# Side-chain swaps in a minibinder for a plant B-like cyclin

The surface this binder covered on a B-like cyclin from land plants (Embryophyta) was mostly helical, with loops contributing the rest. It mixed polar glutamines and asparagines with methionine, valine, aromatic rings and a few charges.

Target sequence: MAGLLLGDASHHGTQQGGSQRYSQEKPEDGSRWYFSRKEIEENSPSKNDGIDLKKETYLRKSYCTFLQDLGMRLKVPQVTIATAIIFCHRFFLRQSHGKNDRRTIATVCMFLAGKVEETPRPLKDVILVSYEIIHKKDPAAVQRIKQKEVYEQQKELILLGERVVLATLGFDLNVHHPYKPLVEAIKKFKVAQNALAQVAWNFVNDGLRTSLCLQFKPHHIAAGAIFLAAKFLKVKLPSDGEKVWWQEFDVTPRQLEGWCPFFPVIMI

Starting minibinder, 72 residues: MTEEQAERVIFLYFRRYLRGPYSLEIAEWKYREFWELLAPDMSEEARRLEERVYERFLRDPERFLRDFLRNL

In silico complex, binder last:
């Protein structure tokens, strides 16, 4: 890890409490981790290292793909994988992709997410499996990490990275996900509940490949995922008489339309 | 839930994972994790329908995905 631990480029010069450690755990609508797409793009610390928007978008997809693969091989729940992805998105909101290796940071985020979500995996397994993914075309590297000296150097790097990630996140590790509000909302619908939930779940996971979790709160993302799932399944959501389903999610039709382009389109 | 809806669910989920580095066993494990969240709310008829469609998928996953694309 060659980057600065806490950069001179801080975007959170507000008094919003990202570093508080006492037990005040509110499902806050504070702005600590939520910004407009424009703010995220214009204030990115990665721009200072020559990484344009197109490249940064690719890098966010890249570590999402990496974390999904790592989590699948480690057999951790999807919630744990999602938490690791959000940690990574939040880290790179405040730190440059040019100064921090994305795969090292992502590996750290998986280790932390396992502990936070109470599905821990031994650090050795996290390191060895991540190395196999990173070096899939280099069997010699995979054998070298099994040597005690090489492994211990990598372990030291990951433990250093853990301190950097914790500091950057301000120890704000309790992440809320769209999954709970998604399931709760679908229980209220009388149509295609099981299929709707499954498809919306997939769209939530696809949305993690983008900066949506830096723009919208979990219940807003759940609403967008349900909307797209209903379109995909050709299901009519409760909206007759304009008792509109999205009002329970505190979203507007404009917000839903802004979120739609980030999901896979059915090719048929 | 209709048969077509069950097919769309399986298609959406497995089109990604069968092209990845994962075995069918791992992809199936993750697919089942999600259904466990729904099991308390799923009717017996919906469960049996999903099981029938899923068994058809398991017989030839590549063909299932291809046939879904052709028929739409």
């Amino acid at each position: 890890m060659a980057g600065l631990l806490l950069g001179d480029a801080s975007h959170h010069g507000t008094q919003q409490g990202g570093s508080q450690r006492y037990s005040q755990e509110k499902p806050e609508d504070g702005s600590r981790w939520y910004f407009s797409r424009k703010e995220i793009e214009e204030n990115s610390p990665s721009k200072n290292d020559g990484i344009d928007l197109k490249k940064e978008t690719y890098l966010r997809k890249s570590y999402c793909t990496f974390l999904q693969d790592l989590g699948m091989r480690l057999k951790v729940p999807q919630v744990t994988i999602a938490t690791a992805i959000i940690f990574c998105h939040r880290f790179f909101l405040r730190q440059s992709h040019g100064k921090n290796d994305r795969r090292t940071i992502a590996t750290v985020c998986m280790f932390l997410a396992g502990k936070v979500e109470e599905t821990p995996r031994p650090l050795k397994d996290v390191i060895l499996v991540s190395y196999e993914i990173i070096h899939k075309k280099d069997p010699a590297a995979v054998q070298r990490i099994k040597q005690k000296e090489v492994y211990e150097q990598q372990k030291e790097l990951i433990l250093l990275g853990e301190r950097v990630v914790l500091a950057t996140l301000g120890f704000d590790l309790n992440v809320h996900h769209p999954y709970k509000p998604l399931v709760e909302a679908i229980k209220k619908f009388k149509v295609a509940q099981n299929a709707l939930a499954q498809v919306a779940w997939n769209f939530v996971n696809d949305g993690l490949r983008t900066s949506l979790c830096l723009q919208f709160k979990p219940h807003h993302i759940a609403a967008g995922a349900i909307f797209l799932a209903a379109k995909f399944l050709k299901v009519k959501l409760p909206s007759d008489g304009e008792k509109v389903w999205w009002q329970e999610f505190d979203v507007t039709p404009r917000q839903l339309e802004g979120w739609c382009p980030f999901f896979p389109v059915i090719m048929i | 839930m209709t048969e077509e809806q069950a097919e769309r669910v399986i298609f959406l989920y497995f089109r990604r994972y069968l092209r990845g580095p994962y075995s069918l066993e791992i992809a199936e494990w993750k697919y089942r994790e999600f259904w466990e969240l729904l099991a308390p709310d799923m009717s017996e008829e919906a469960r049996r329908l999903e099981e029938r469609v899923y068994e058809r998928f398991l017989r030839d996953p590549e063909r299932f995905l291809r046939d879904f694309l052709r028929n739409l």

All structures and binding outcomes here were computed, and none was measured. Each round made one or two swaps in the baseline, the best binder up to that point, and only improvements were carried forward.

## Round 1: Gln5→Leu and Met42→Leu

Leucine replaced binder Gln5 in helix 1 and Met42 in a loop. The starting design could not be placed reliably on the target, so their contacts were unknown. In the prediction, the pair appeared to impair binding. The variant's placement was also uncertain, leaving no structural explanation.

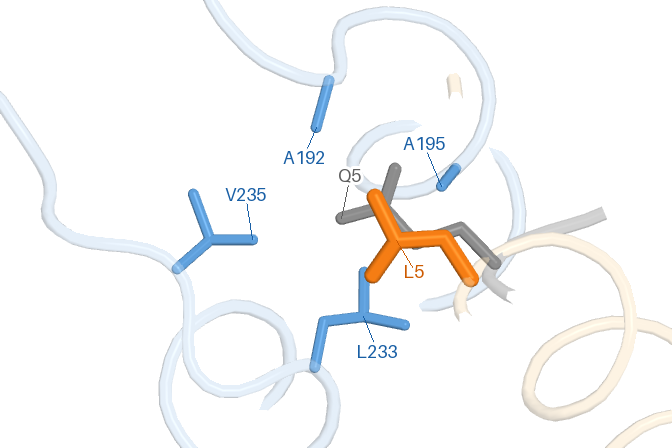
Gln5→Leu near target Ala195 and Leu233, with the old side chain gray, the new one orange and target residues blue. The close-ups each come from a single predicted structure, whose polar contacts are dashed; the text counts only contacts that most of the models share.

## Round 2: Glu33→Phe and Phe34→His

These swaps changed neighbors in binder helix 2, neither with known contacts. The variant's predicted affinity was similar to the baseline's. It still lacked a dependable binding position, and the starting design stayed.

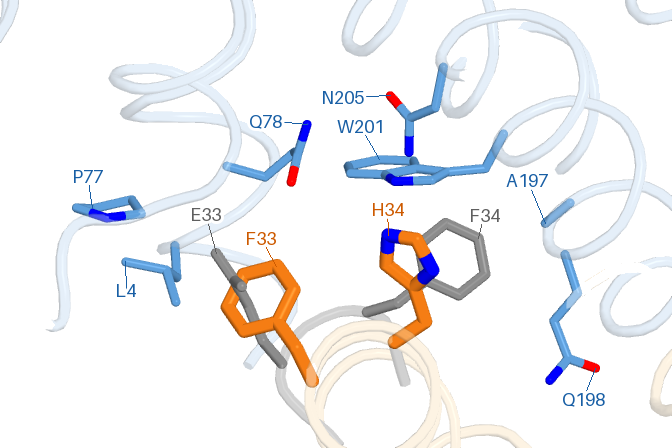
Glu33→Phe and Phe34→His with target Pro77, Gln78, Gln198 and Trp201.

## Round 3: Tyr13→Gln

Binder Tyr13 in helix 1, its partners unknown, became a smaller, more flexible glutamine. The swap was predicted to benefit binding and entered the baseline. The binder now had a credible position, with its Gln13 hydrogen-bonded to target Gln198. The amide may have fitted this polar patch more easily than the ring, at least among these neighbors.

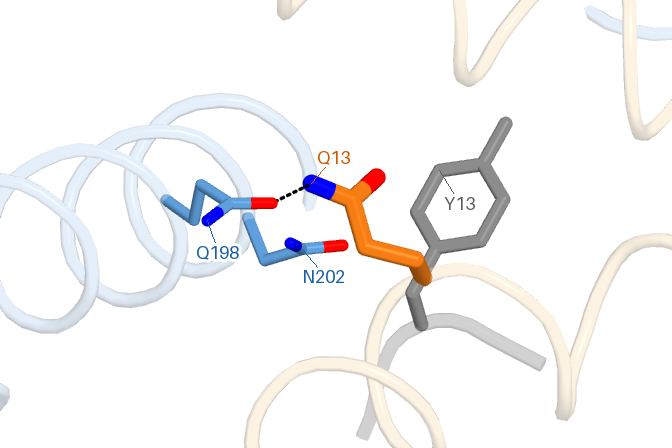
Tyr13→Gln with target Gln198 and Asn202.

## Round 4: Leu12→Ala and Ala46→Asp

Binder Leu12 in helix 1 rested against target Val199 and Phe232, while Ala46 in binder helix 3 had no consistent partner. Predicted binding after the swaps was far better than the baseline's, and both were kept.

The new Ala12 still touched target Val199, and its backbone hydrogen-bonded to target Asn202. Binder Phe11 reached target Phe232, and binder Gln13 shifted its bond to the backbone of target Gln198. A smaller residue may have let helix 1 settle closer, although Asp46, which made no steady contact, could also have contributed.

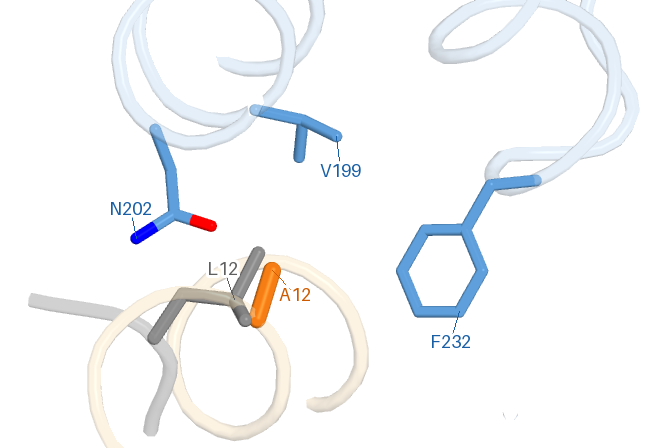
Leu12→Ala with target Val199, Asn202 and Phe232.

## Round 5: Val9→Leu and Phe11→Gln

In binder helix 1, Val9 touched target Ala195 and Gln198, and Phe11 lay against target Phe232. The swaps severely undermined the modelled interaction. Leu9 added target Val199 and Gln11 still met target Phe232, but binder Phe68 lost that ring. Crowding at position 9 or a disrupted aromatic cluster could have been responsible.

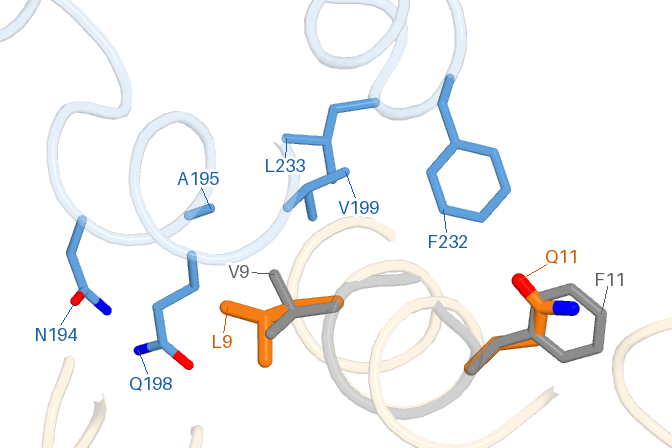
Val9→Leu and Phe11→Gln with target Ala195, Gln198, Val199 and Phe232.

## Round 6: Glu50→Tyr

Binder Glu50 in helix 3 hydrogen-bonded to target Gln198. Tyrosine appeared to impair predicted binding greatly. It found no lasting partner, and binder helix 1 lost hydrogen bonds to target Gln198 and Asn202. The bulky ring probably could not stand in for a carboxylate accepting a bond from the glutamine's amide.

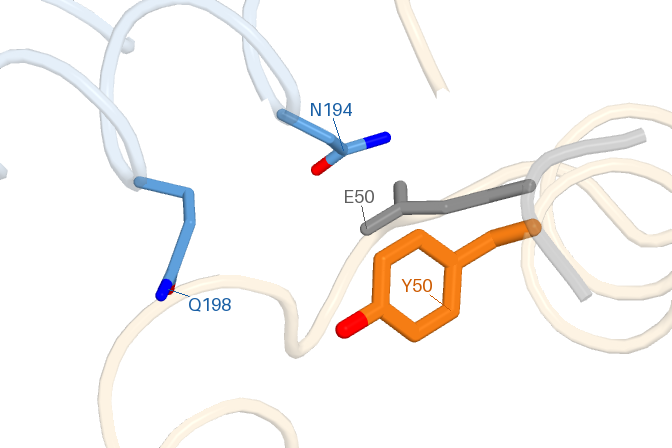
Glu50→Tyr with target Asn194 and Gln198.

## Round 7: Met42→Lys

The binder's loop residue Met42 leaned on target Asn194. The lysine variant's computed affinity was far lower than the baseline's. Lysine kept that contact, while the hydrogen bonds from binder helix 1 rearranged. A charge may have been costly in this spot, but the contacts gave no clear answer.

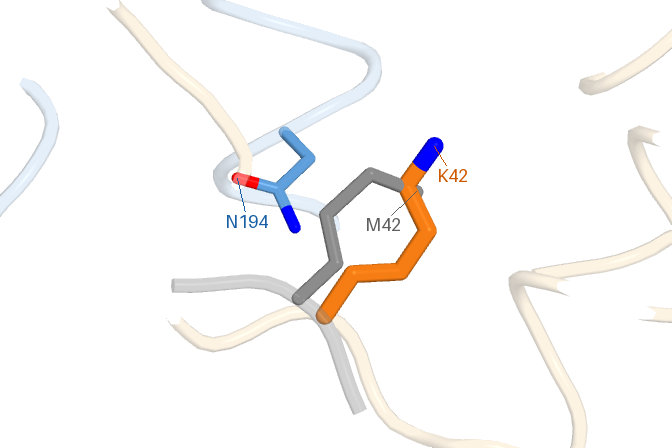
Met42→Lys with target Asn194.

## Round 8: Glu50→Leu

Binder Glu50, hydrogen-bonded to target Gln198, became leucine. Relative to the baseline, this was predicted to be highly detrimental. Leucine only grazed the target glutamine and had no polar group to offer it, which likely explained the loss.

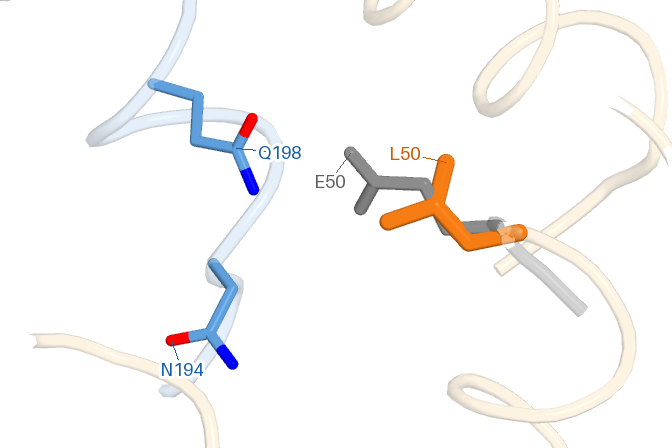
Glu50→Leu with target Asn194 and Gln198.

## Round 9: Tyr22→Met and Glu50→Gly

The binder's loop residue Tyr22 covered target Thr65 and Gln68, and binder Glu50 held target Gln198. Modelled binding after the swaps was far worse than the baseline's. Met22 met target Met72 instead, and Gly50 had no stable contact. Losing the glutamate may have been enough, so the cost at position 22 remained unclear.

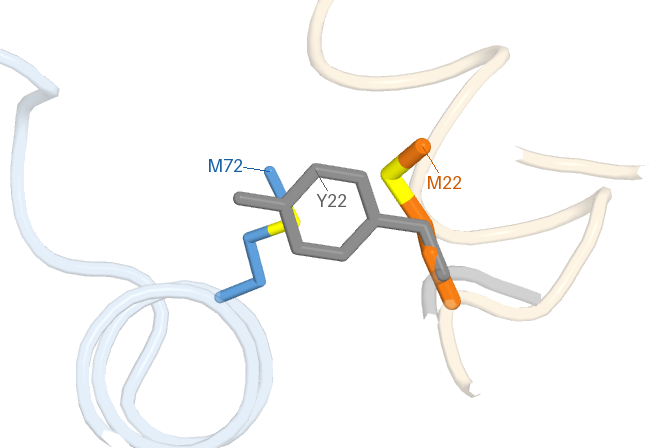
Tyr22→Met with target Met72, the old binder overlaid on the new pose.

## Round 10: Lys30→Phe

Binder Lys30 in helix 2 hydrogen-bonded to target Gln68 and Gln78, lying along the former. The swap left the predicted strength of the interaction about the same and was not kept. Phenylalanine touched both glutamines plus target Trp201 and Asn205, and its backbone bonded to the tryptophan. Broader packing may have offset the lost polar bonds.

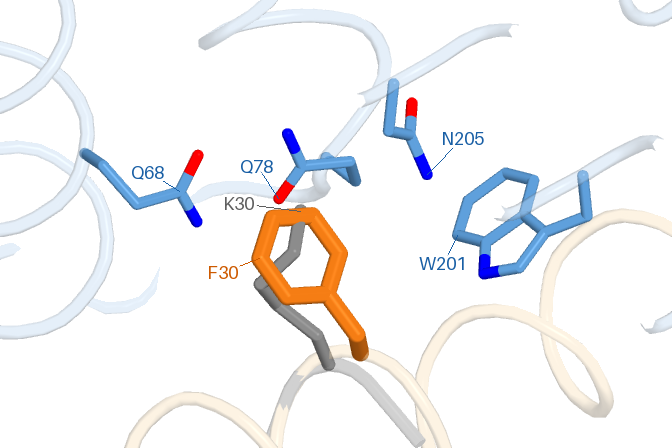
Lys30→Phe with target Gln68, Gln78, Trp201 and Asn205.

## Round 11: Ile26→Leu and Leu38→Arg

In binder helix 2, Ile26 contacted target Asp69 and Met72, while Leu38 contacted target Asn194 and Gln198. The pair appeared to have little effect on predicted binding, and the baseline stood. Leu26 sat against target Met72 and Arg73, while Arg38 lay along target Gln198 and hydrogen-bonded to it. Each plausibly did enough of its predecessor's job.

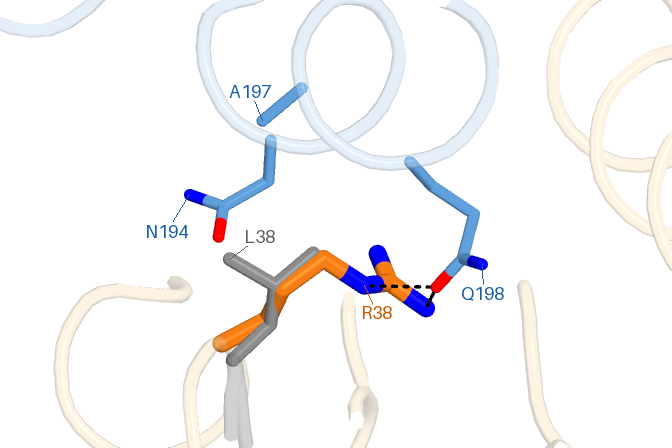
Leu38→Arg with target Asn194, Ala197 and Gln198.

## Round 12: Tyr22→Leu and Trp29→Val

Binder Tyr22 rested on target Thr65 and Gln68, and Trp29 in binder helix 2 on target Met72 and Ile81. The variant's expected affinity was far below the baseline's. Leu22 merely brushed the target, and Val29 kept target Met72 but lost Ile81. Smaller side chains probably could not cover what the rings had, though either swap might have dominated.

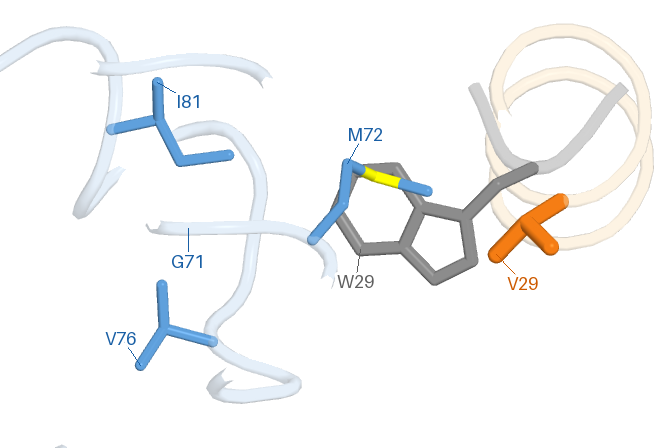
Trp29→Val with target Met72, Val76 and Ile81.

## Round 13: Gln13→Ala and Leu49→Gln

Binder Gln13 bonded to the backbone of target Gln198, while Leu49 in binder helix 3 had no regular target contact. Together the swaps were predicted to be very harmful to binding. The binder could no longer be placed with confidence. Removing a hydrogen-bonding group or unsettling the binder's own fold were both possible causes.

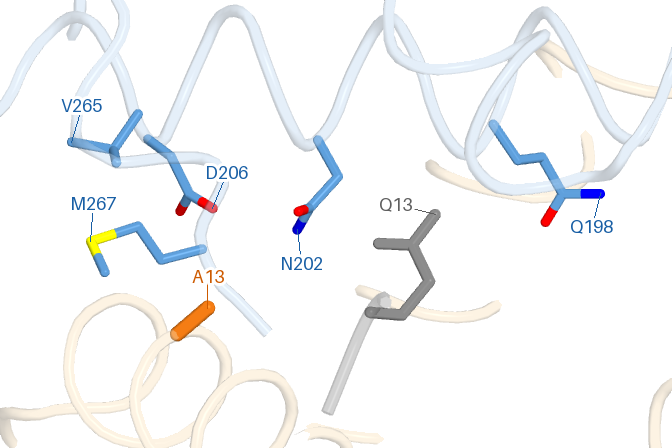
Gln13→Ala with target Gln198 and Asn202, the variant overlaid on the earlier design's pose.

## Round 14: Gln13→Ile

Binder Gln13, with its bond to the target's Gln198 backbone, was now swapped alone. Computed binding was worse than the baseline's. Isoleucine only skimmed target Gln198 and Asn202, and binder Ala12 and Arg15 lost their bonds to that asparagine. A branched hydrocarbon seemed a poor match for these amides.

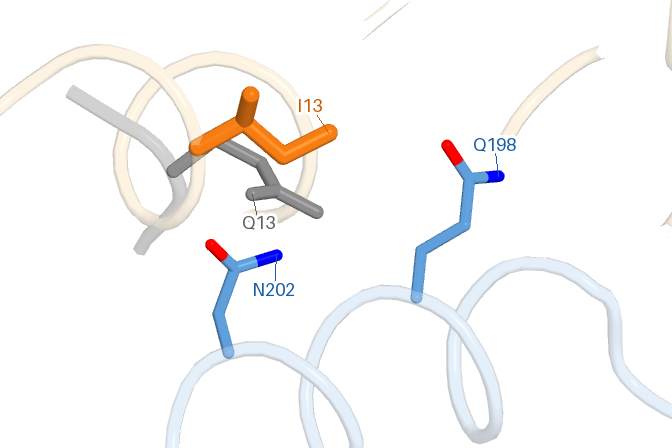
Gln13→Ile with target Gln198 and Asn202.

## Round 15: Val9→Leu and Leu38→Ser

Binder Val9 touched target Ala195 and Gln198, and binder Leu38 touched target Asn194 and Gln198. With these swaps, the predicted interaction was greatly weakened. Leu9 kept the same partners, but Ser38 held none. Serine was perhaps too short where leucine and arginine had both reached, although Val9→Leu was never tested alone.

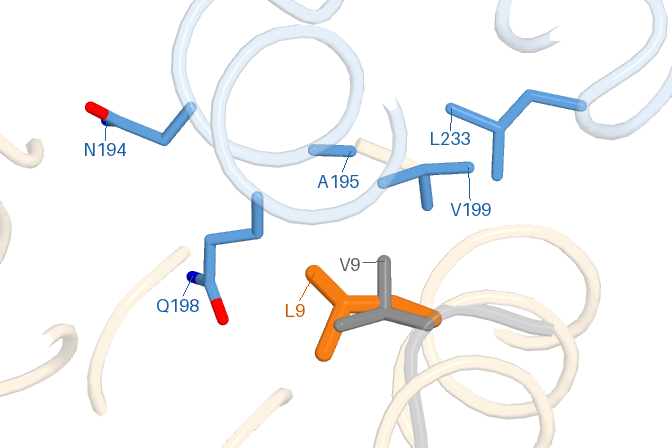
Val9→Leu with target Ala195, Gln198 and Val199.

## Round 16: Glu50→Thr

A short polar side chain replaced binder Glu50, the hydrogen-bond partner of target Gln198. This appeared to impair modelled binding sharply. Threonine made no persistent contact, and binder Gln13 and Leu38 lost contacts too. Polarity without glutamate's reach and charge was apparently insufficient.

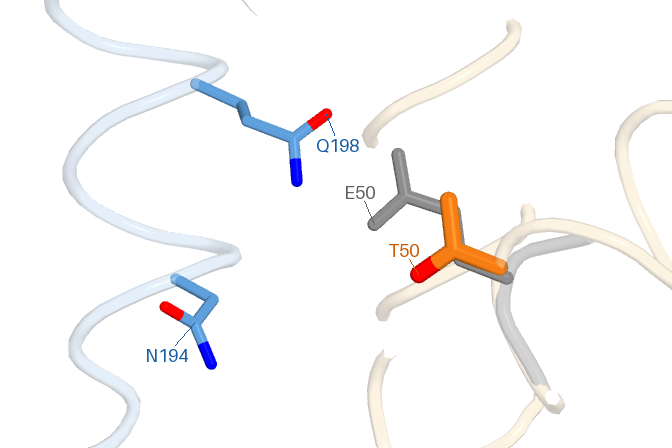
Glu50→Thr with target Asn194 and Gln198.

## Round 17: Gln13→Tyr and Arg16→Leu

Binder Gln13 bonded to the target's Gln198 backbone. One turn along, binder Arg16 formed a salt bridge with target Asp206 but sat near the similarly charged target Arg209. The variant's predicted affinity was higher, and it became the baseline.

Tyr13 hydrogen-bonded to target Gln198 and pressed against both it and target Asn202. Leu16 made only glancing contact with target Asp206 and Arg209, while binder Arg15 gained target Val265. Added packing, relief of charge repulsion, or both may have helped. Since glutamine had outranked tyrosine in round 3, the ring's value possibly depended on neighbors such as binder Ala12.

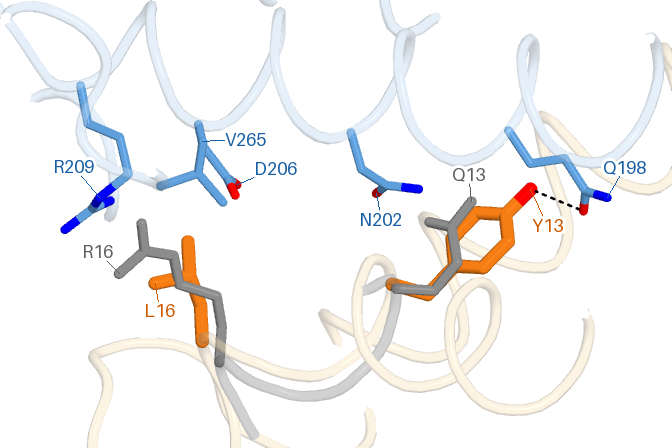
Gln13→Tyr and Arg16→Leu with target Gln198, Asn202, Asp206 and Arg209.

## Round 18: Lys30→Ala

In this baseline, binder Lys30 lay against target Gln68. Alanine was predicted to be strongly detrimental. It made no steady contact, binder Glu33 lost target Pro77, and binder Leu38 lost target Asn194. With phenylalanine tolerated earlier, size seemed to matter more here than charge.

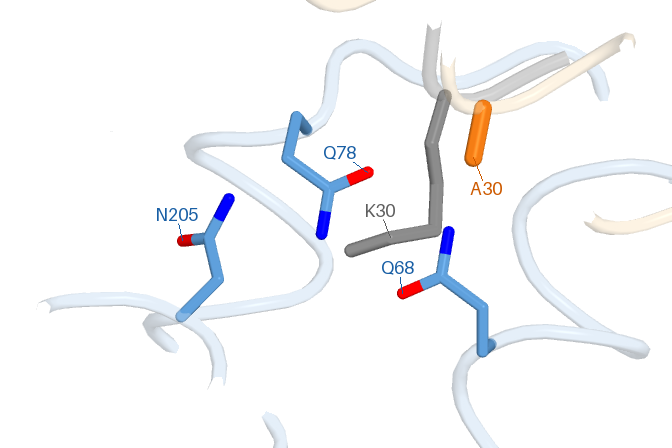
Lys30→Ala with target Gln68, Gln78 and Asn205.

## The final design: Leu12→Ala, Arg16→Leu and Ala46→Asp

The best design came from round 17. It had a confidently modelled interface and far better predicted binding than the start. Because position 13 had returned to tyrosine, three swaps separated the two.

Final sequence: MTEEQAERVIFAYFRLYLRGPYSLEIAEWKYREFWELLAPDMSEEDRRLEERVYERFLRDPERFLRDFLRNL

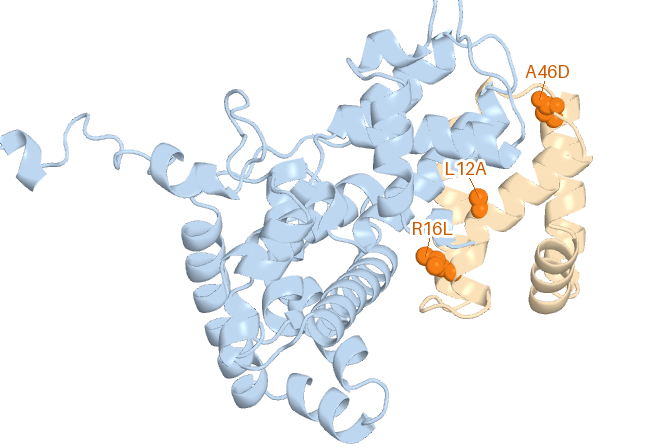
The final complex, with the target pale blue, the binder pale orange and side chains that differ from the start as orange spheres.

## What this target wants from a binder

The predictions favored surrounding target Gln198. That meant glutamate at binder position 50 and a hydrogen-bonding residue at 13, either glutamine or tyrosine depending on context. Nearby, the best binder had valine at 9, a small residue at 12, a side chain long enough to reach the target at 38, and methionine at 42.

Farther out, the favored designs set binder Phe11 and Phe68 against target Phe232, binder Tyr22 against target Thr65, binder Trp29 against target Met72, and a large side chain at binder position 30 against target Gln68. An uncharged residue at binder position 16 may have suited target Arg209. The evidence for positions 9, 11, 12, 16, 22, 29 and 38 came only from paired swaps, and binder position 68 was never varied.

The single swaps gave the clearest warnings. In the binder, the predictions argued against replacing Glu50, shrinking position 30 to alanine, and placing lysine at 42 or isoleucine at 13.